# Side-chain changes in a minibinder against HPr

The target is HPr, the small phosphocarrier protein of the bacterial sugar phosphotransferase system.

Target sequence: MVTREVTIVNRLGLHARAAAKFVRLASQHAATVRVARGARELDGKSILGLLLLGAASGSTIVIRAEGVDAEHAVESLAALVAEGFGES

The site is mostly helical. It spans HPr's Ala16, Arg17, Ala20, Val23, Arg24 and Ser27, the loop residues Lys45 and Ser46, and a largely hydrophobic stretch of Ile47, Leu48, Gly49, Leu51 and Leu52.

The 76-residue binder starts as: MLREVLDVVNELLDDLPKVMLSMLREVANAMGDARVNRGVDEARRMYRGADPHDYSGVVREARRVVRMAREILANQ

The two are predicted to dock like this:
């Protein structure tokens, strides 16, 4: 299992458009992907799951992956989050 | 929430039909509406049979499903 803590940096946080980009990237990997905020942990390949996480700008989330490409999945997803999903 | 996902799906369908159909399936399941679910089934069948260089028919069908889903949600 690979785990990475990242901070949401874009102004709108993990809103619908950002979540869709996350799901797209996560879904390109065979690994299972989970995303946690505090005690709440949800499926990282589910758009509704990610929106329920409610991660605002400045929030810290944890990305967890298991599978053959878990390291690549976490690295790619962490980079997407760190880049603010291409948003200001 | 469901309407926001439908907006994103409608916006990105031309570029990412496979992922958008998956998100549309999530919406359909959450709504529990038989007509929306049948529409998603049809769009996914069309996707499986489509020329990988031309998903325009799939996109049209998926947009029809988005419109139907929006109308159903508006009446609740």
């Amino acid at each position: 299992m690979v785990t990475r803590e990242v901070t949401i940096v874009n102004r709108l946080g993990l809103h619908a458009r950002a979540a869709a980009k996350f799901v797209r990237l996560a879904s390109q990997h065979a690994a299972t992907v989970r995303v946690a905020r505090g005690a709440r942990e949800l499926d990282g390949k589910s758009i509704l799951g990610l929106l329920l996480l409610g991660a605002a700008s400045g929030s810290t989330i944890v990305i967890r992956a298991e599978g053959v490409d878990a390291e690549h999945a976490v690295e790619s997803l962490a980079a997407l989050v760190a880049e603010g999903f291409g948003e200001s | 929430m469901l309407r926001e996902v439908l907006d994103v799906v409608n916006e990105l369908l031309d570029d990412l039909p496979k992922v958008m159909l998956s998100m549309l399936r999530e919406v359909a399941n959450a709504m529990g509406d038989a007509r929306v679910n049948r529409g998603v089934d049809e769009a996914r069948r069309m996707y499986r049979g489509a020329d990988p260089h031309d998903y325009s028919g799939v996109v049209r069908e998926a947009r029809r499903v988005v419109r139907m889903a929006r109308e159903i949600l508006a009446n609740q």

Each step changes one binder residue in the current lead, meaning the best design so far. All structures and binding outcomes here are computed rather than measured.

## Step 1: Glu4 to Arg

Glu4, in the binder's first helix, only grazes HPr's Ala16. The Arg mutation is predicted to compromise affinity severely. The variant has no reliable pose, but the reversed charge may be unwelcome near HPr's Arg17.

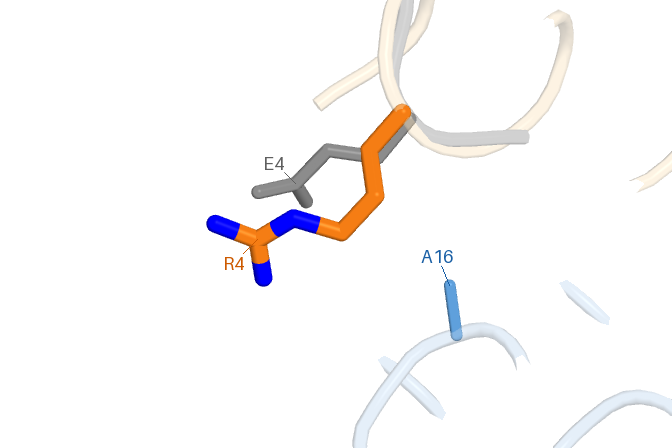
Glu4 to Arg, overlaid on the earlier pose near HPr's Ala16, with the old side chain gray, the new one orange and target residues blue. In every panel, a dashed line is a polar contact in that particular model; the discussion ignores those that don't recur across predictions.

## Step 2: Val8 to Phe

Val8, a turn further along, rests against HPr's Ala16. Phe, when placed in the current lead, shifts predicted binding unfavorably. No dependable pose emerges, perhaps because the ring needs more room than this spot offers.

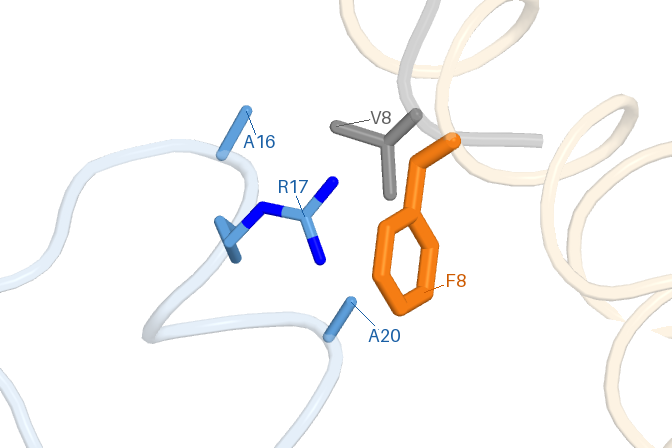
Val8 to Phe, with HPr's Ala16, Arg17 and Ala20.

## Step 3: Met23 to Tyr

Met23, in the binder's second helix, covers HPr's Ala20, Val23 and Ile47. Carrying Tyr, the design is expected to be a weaker binder than the current lead. Its placement is uncertain, though burying a hydroxyl against this nonpolar patch could be costly.

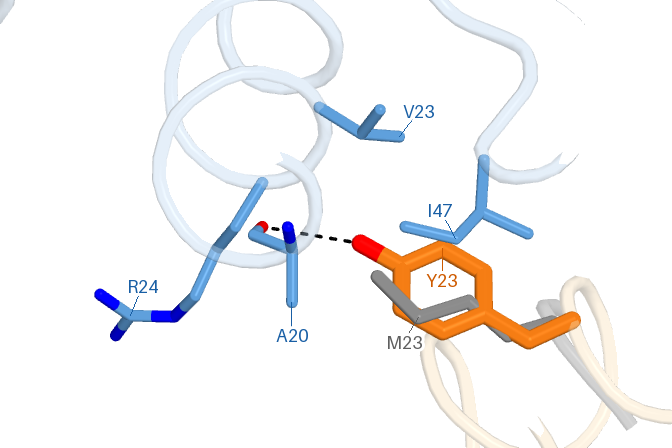
Met23 to Tyr, with HPr's Ala20, Val23, Arg24 and Ile47.

## Step 4: Glu26 to Gln

Glu26, also in the second helix, nestles against HPr's Ser46, Ile47 and Leu48, hydrogen bonding to the serine and to the backbone of the other two. The Gln change seems to hurt modelled binding badly, leaving no convincing pose. Backbone NH groups at the start of a helix suit a carboxylate, so a neutral amide may be a poor substitute despite its similar size.

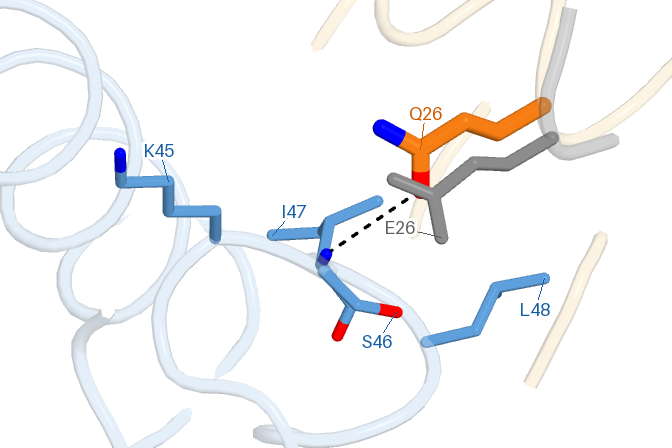
Glu26 to Gln, with HPr's Lys45 through Leu48.

## Step 5: Asn29 to Gln

Asn29, in the binder's second helix, has no persistent contact with HPr. Gln is expected to leave binding about as is. It makes no lasting contact either, which probably explains the result, and the lead keeps Asn.

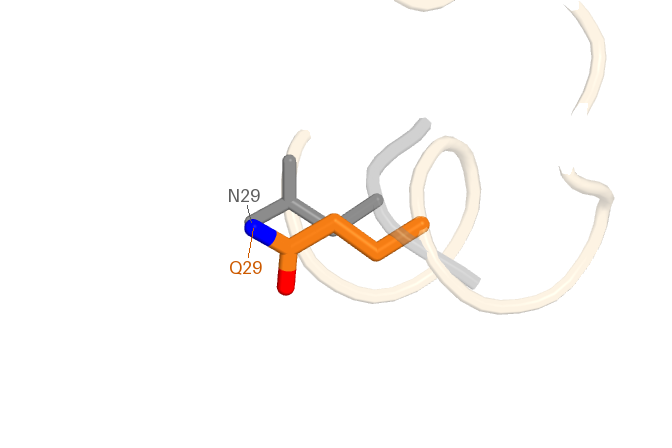
Asn29 to Gln, with no HPr residue near enough to draw.

## Step 6: Met23 to Phe

Phe replaces the binder's Met23 over HPr's Ala20, Val23 and Ile47. Carrying it, the modelled complex appears more stable than that of the current lead, so Phe23 is carried forward. The ring meets the same residues, and plausibly fills the patch more snugly than flexible Met, without the hydroxyl that Tyr brings.

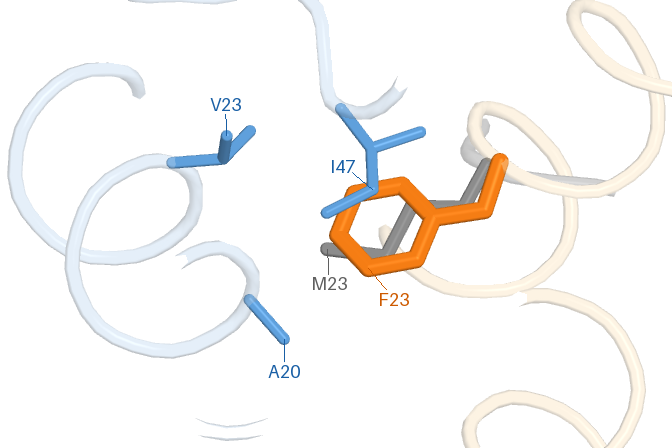
Met23 to Phe, with HPr's Ala20, Val23 and Ile47.

## Step 7: Glu26 to Val

The binder's Glu26 still hydrogen bonds to HPr's Ser46 and the adjoining backbone. The Val mutation sharply compromises computed affinity. There is no trustworthy pose, likely because a short hydrocarbon side chain can supply none of those bonds.

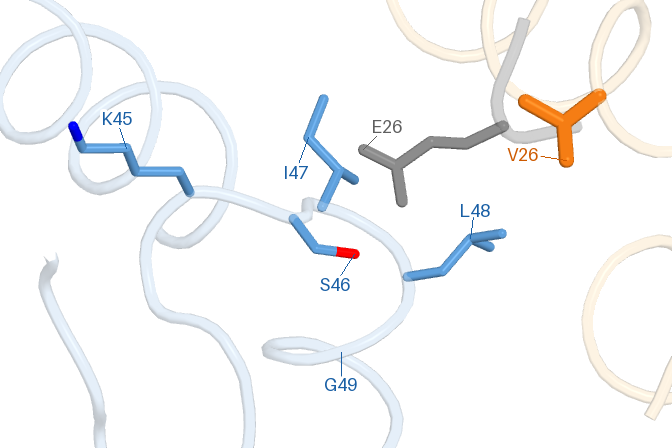
Glu26 to Val, with HPr's Lys45 through Gly49.

## Step 8: Glu26 to His

His takes the place of the binder's Glu26 against HPr's Ser46, Ile47 and Leu48. In the current lead, it shifts predicted binding very unfavorably, and the pose is unresolved. His can hydrogen bond, but its mostly neutral ring presumably matches neither the charge nor the geometry of a carboxylate.

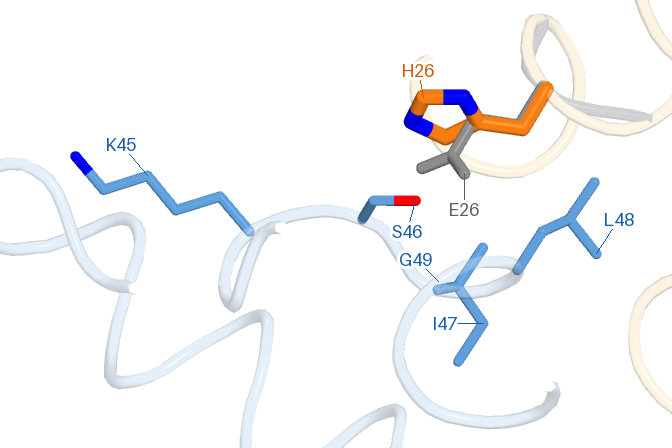
Glu26 to His, overlaid on the earlier pose, with HPr's Lys45 through Gly49.

## Step 9: Val5 to Trp

Val5, in the binder's first helix, sits against HPr's Ile47. Carrying Trp, the design is predicted to bind far more weakly than the current lead. It cannot be placed with confidence, and the indole may simply be too large for a space that holds valine.

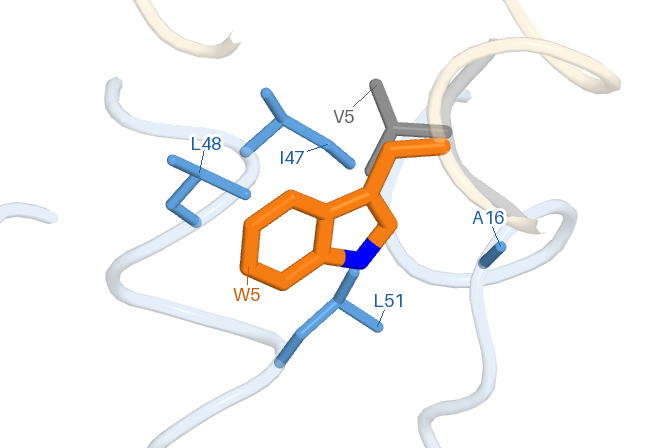
Val5 to Trp, overlaid on the earlier pose, with HPr's Ala16, Ile47, Leu48 and Leu51.

## Step 10: Val27 to Ala

Val27, in the binder's second helix, just brushes HPr's Leu48. The Ala change seems to hurt predicted binding. Ala makes no consistent target contact, but so faint a lost contact may not be the whole explanation. Val might also support the binder's own packing.

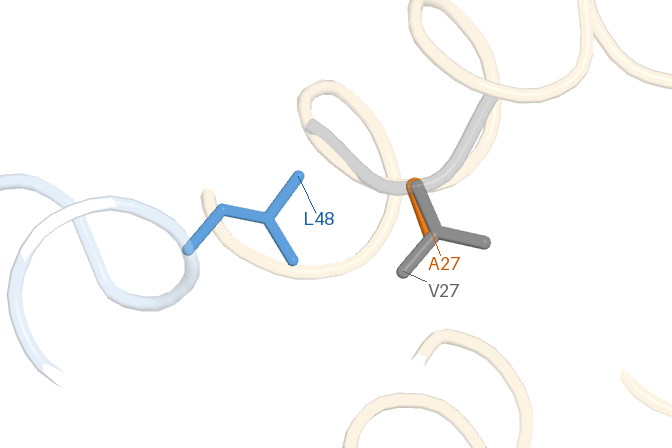
Val27 to Ala, with HPr's Leu48.

## Step 11: Glu26 to Ser

The binder's Glu26 reaches across to HPr's Ser46 and the backbone of Ile47 and Leu48. Ser is expected to weaken binding greatly. No clear pose results, and the likely trouble is that Ser, although polar, lacks both reach and charge.

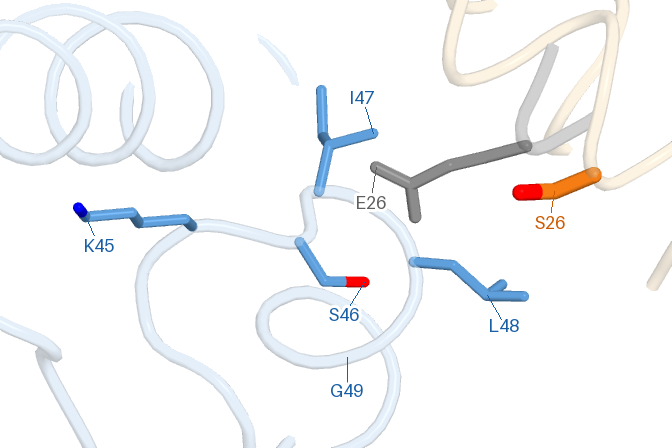
Glu26 to Ser, with HPr's Lys45 through Gly49.

## Step 12: Val27 to Phe

Phe replaces the binder's Val27, which lightly touches HPr's Leu48. Carrying it, the computed complex appears much less stable than that of the current lead. With no settled pose, crowding is only a guess, but together with Ala the result suggests that an intermediate size fits here.

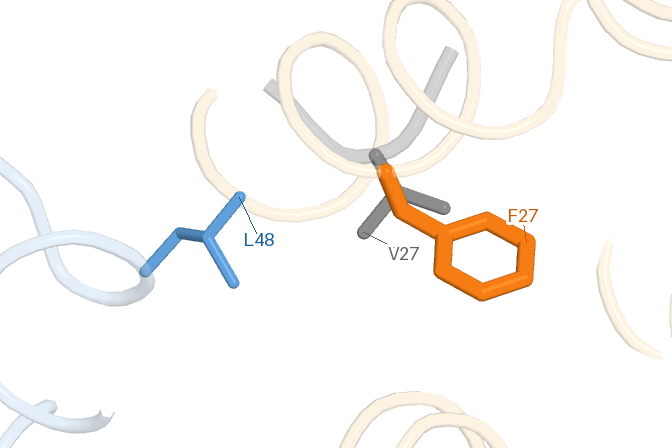
Val27 to Phe, with HPr's Leu48.

## Step 13: Leu16 to His

Leu16, in the loop between the binder's first two helices, leans on HPr's Arg24. The His mutation strongly boosts predicted affinity, and His16 joins Phe23 in the lead.

His keeps the packing and adds a hydrogen bond to Arg24. The binder's Val19 regains a contact with that arginine seen in the starting design, Met20 now touches it too, and Val8 picks up HPr's Arg17. An unprotonated ring nitrogen can accept a hydrogen bond from arginine, which Leu cannot do, and this may help seat the surrounding interface.

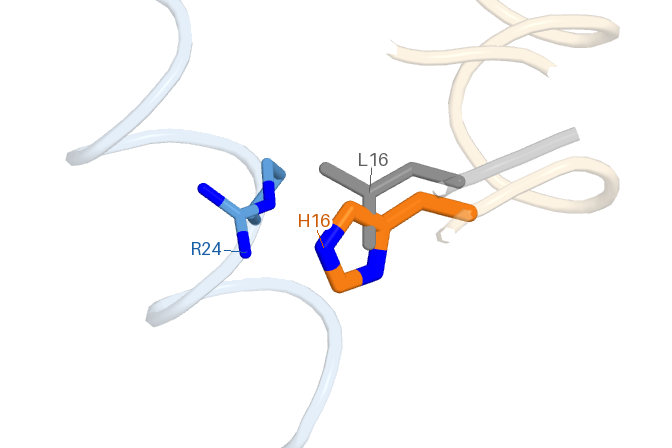
Leu16 to His, with HPr's Arg24.

## Step 14: Val5 to Phe

The binder's Val5 remains against HPr's Ile47. Phe, when placed in the current lead, shifts modelled binding steeply downward. As with Trp, no reliable pose is found, suggesting that hydrophobicity cannot make up for excess bulk here.

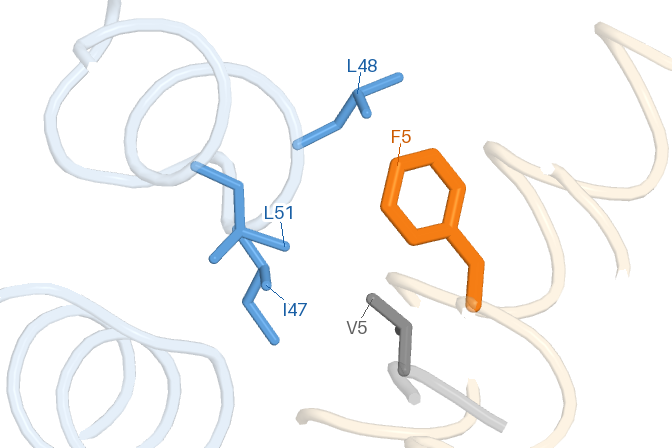
Val5 to Phe, with HPr's Ile47, Leu48 and Leu51.

## Step 15: Val5 to Trp

Trp again replaces Val5 beside HPr's Ile47, now in a binder with His16. Carrying it, the design is expected to be a much weaker binder than the current lead. The pose is again uncertain, so the new loop contact apparently does not offset the presumed crowding.

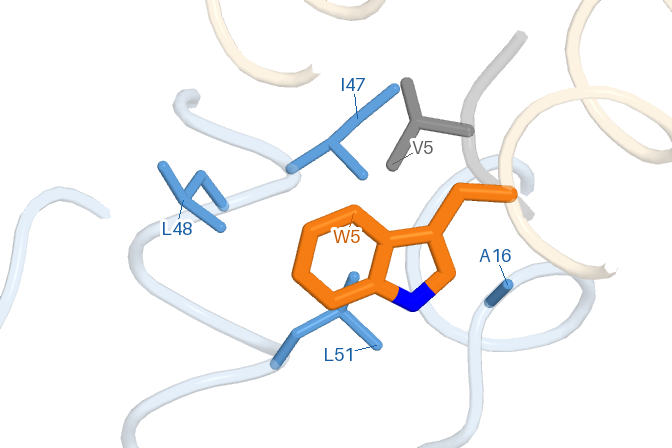
Val5 to Trp, with HPr's Ala16, Ile47, Leu48 and Leu51.

## Step 16: Phe23 to Asp

The binder's Phe23 lies on HPr's Ala20, Val23 and Ile47. The Asp change seems to hurt computed binding severely.

The pose shifts, with Asp touching HPr's Ser46 and hydrogen bonding to it and to the Ile47 backbone. The binder's Glu4 now presses on HPr's Ala16, and its Val8 on Ala20 and Ile47. Meanwhile its Met1 loses HPr's Leu48 and Leu52, and its Leu2 loses Leu48. The new bonds probably cannot repay the hydrophobic packing given up.

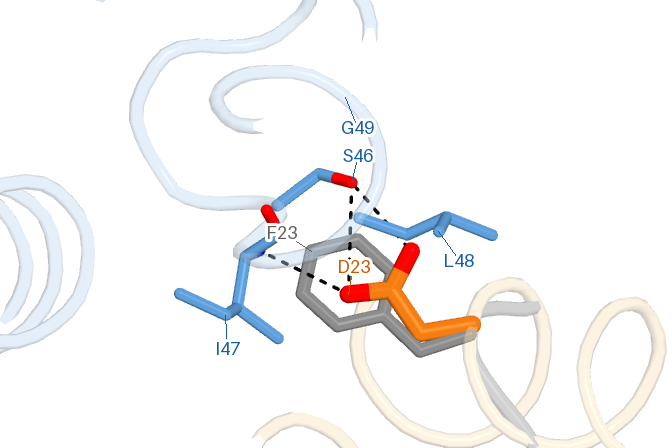
Phe23 to Asp, with the old binder overlaid on the new pose beside HPr's Ser46 through Gly49.

## Step 17: Phe23 to Trp

The binder's Phe23, in contact with HPr's Ala20, Val23 and Ile47, now becomes Trp. This is expected to weaken binding substantially. Trp keeps those partners and also reaches HPr's Arg24, but the binder's Val19 and Met20 lose that arginine, and its Val8 loses Arg17. The bigger ring may prop the surfaces apart.

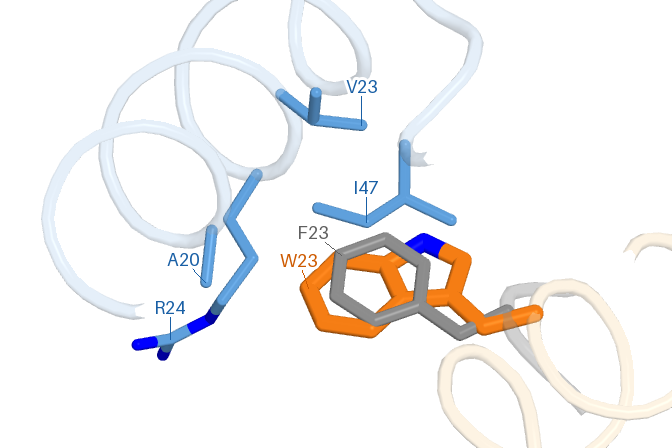
Phe23 to Trp, with HPr's Ala20, Val23, Arg24 and Ile47.

## Step 18: Arg70 to Lys

Arg70, in the binder's fourth helix, has no regular partner on HPr. Carrying Lys, the modelled complex appears about as stable as that of the current lead, which stays unchanged. Lys likewise finds no partner, as seems natural for a conservative swap away from the interface.

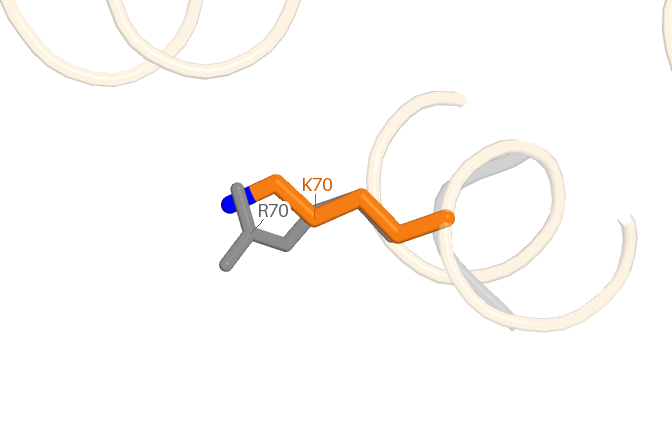
Arg70 to Lys, with no HPr residue close enough to show.

## Step 19: Glu26 to Phe

Phe replaces the binder's Glu26, the hydrogen-bonding partner of HPr's Ser46, Ile47 and Leu48. The mutation heavily compromises predicted affinity. No credible pose remains, presumably because a bulky nonpolar ring leaves those polar groups unsatisfied.

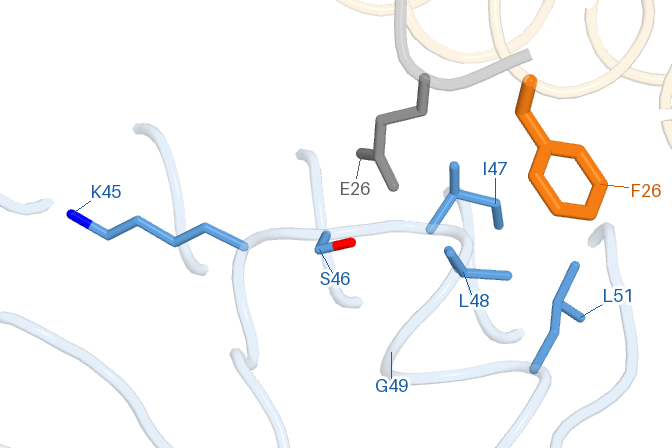
Glu26 to Phe, with HPr's Lys45 through Gly49 and Leu51.

## What HPr wants from a binder

The best design overall combines Met23 to Phe with Leu16 to His. It is predicted to bind far better than the start, with a confidently modelled interface.

Final sequence: MLREVLDVVNELLDDHPKVMLSFLREVANAMGDARVNRGVDEARRMYRGADPHDYSGVVREARRVVRMAREILANQ

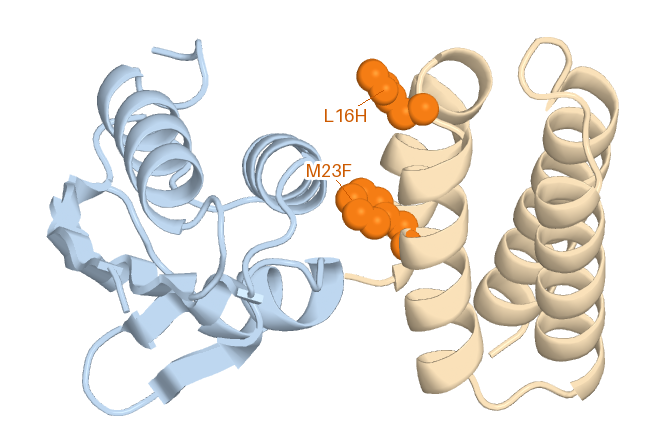
The final complex, with HPr pale blue, the binder pale orange and the side chains that differ from the start as orange spheres.

The predictions favor hydrophobic packing supported by well-placed polar contacts. Binder position 26 wants Glu, whose length and charge appear suited to HPr's Ser46 and the backbone of Ile47 and Leu48. Gln, Val, His, Ser and Phe all fare far worse. At position 16, His is strongly favored over Leu, probably because it both touches and hydrogen bonds to HPr's Arg24.

Binder position 23 does best with Phe over HPr's Ala20, Val23 and Ile47, while the hydroxyl of Tyr, the charge of Asp and the size of Trp all seem to be liabilities. The binder's Met1 and Leu2 cover HPr's leucine patch and its Glu11 forms a salt bridge with HPr's Arg17, though no step tests their importance.

Elsewhere, the predictions favor keeping compact valines at binder positions 5, 8 and 27. They argue against aromatic rings at any of these, against shrinking position 27 to Ala, and against putting Arg at position 4.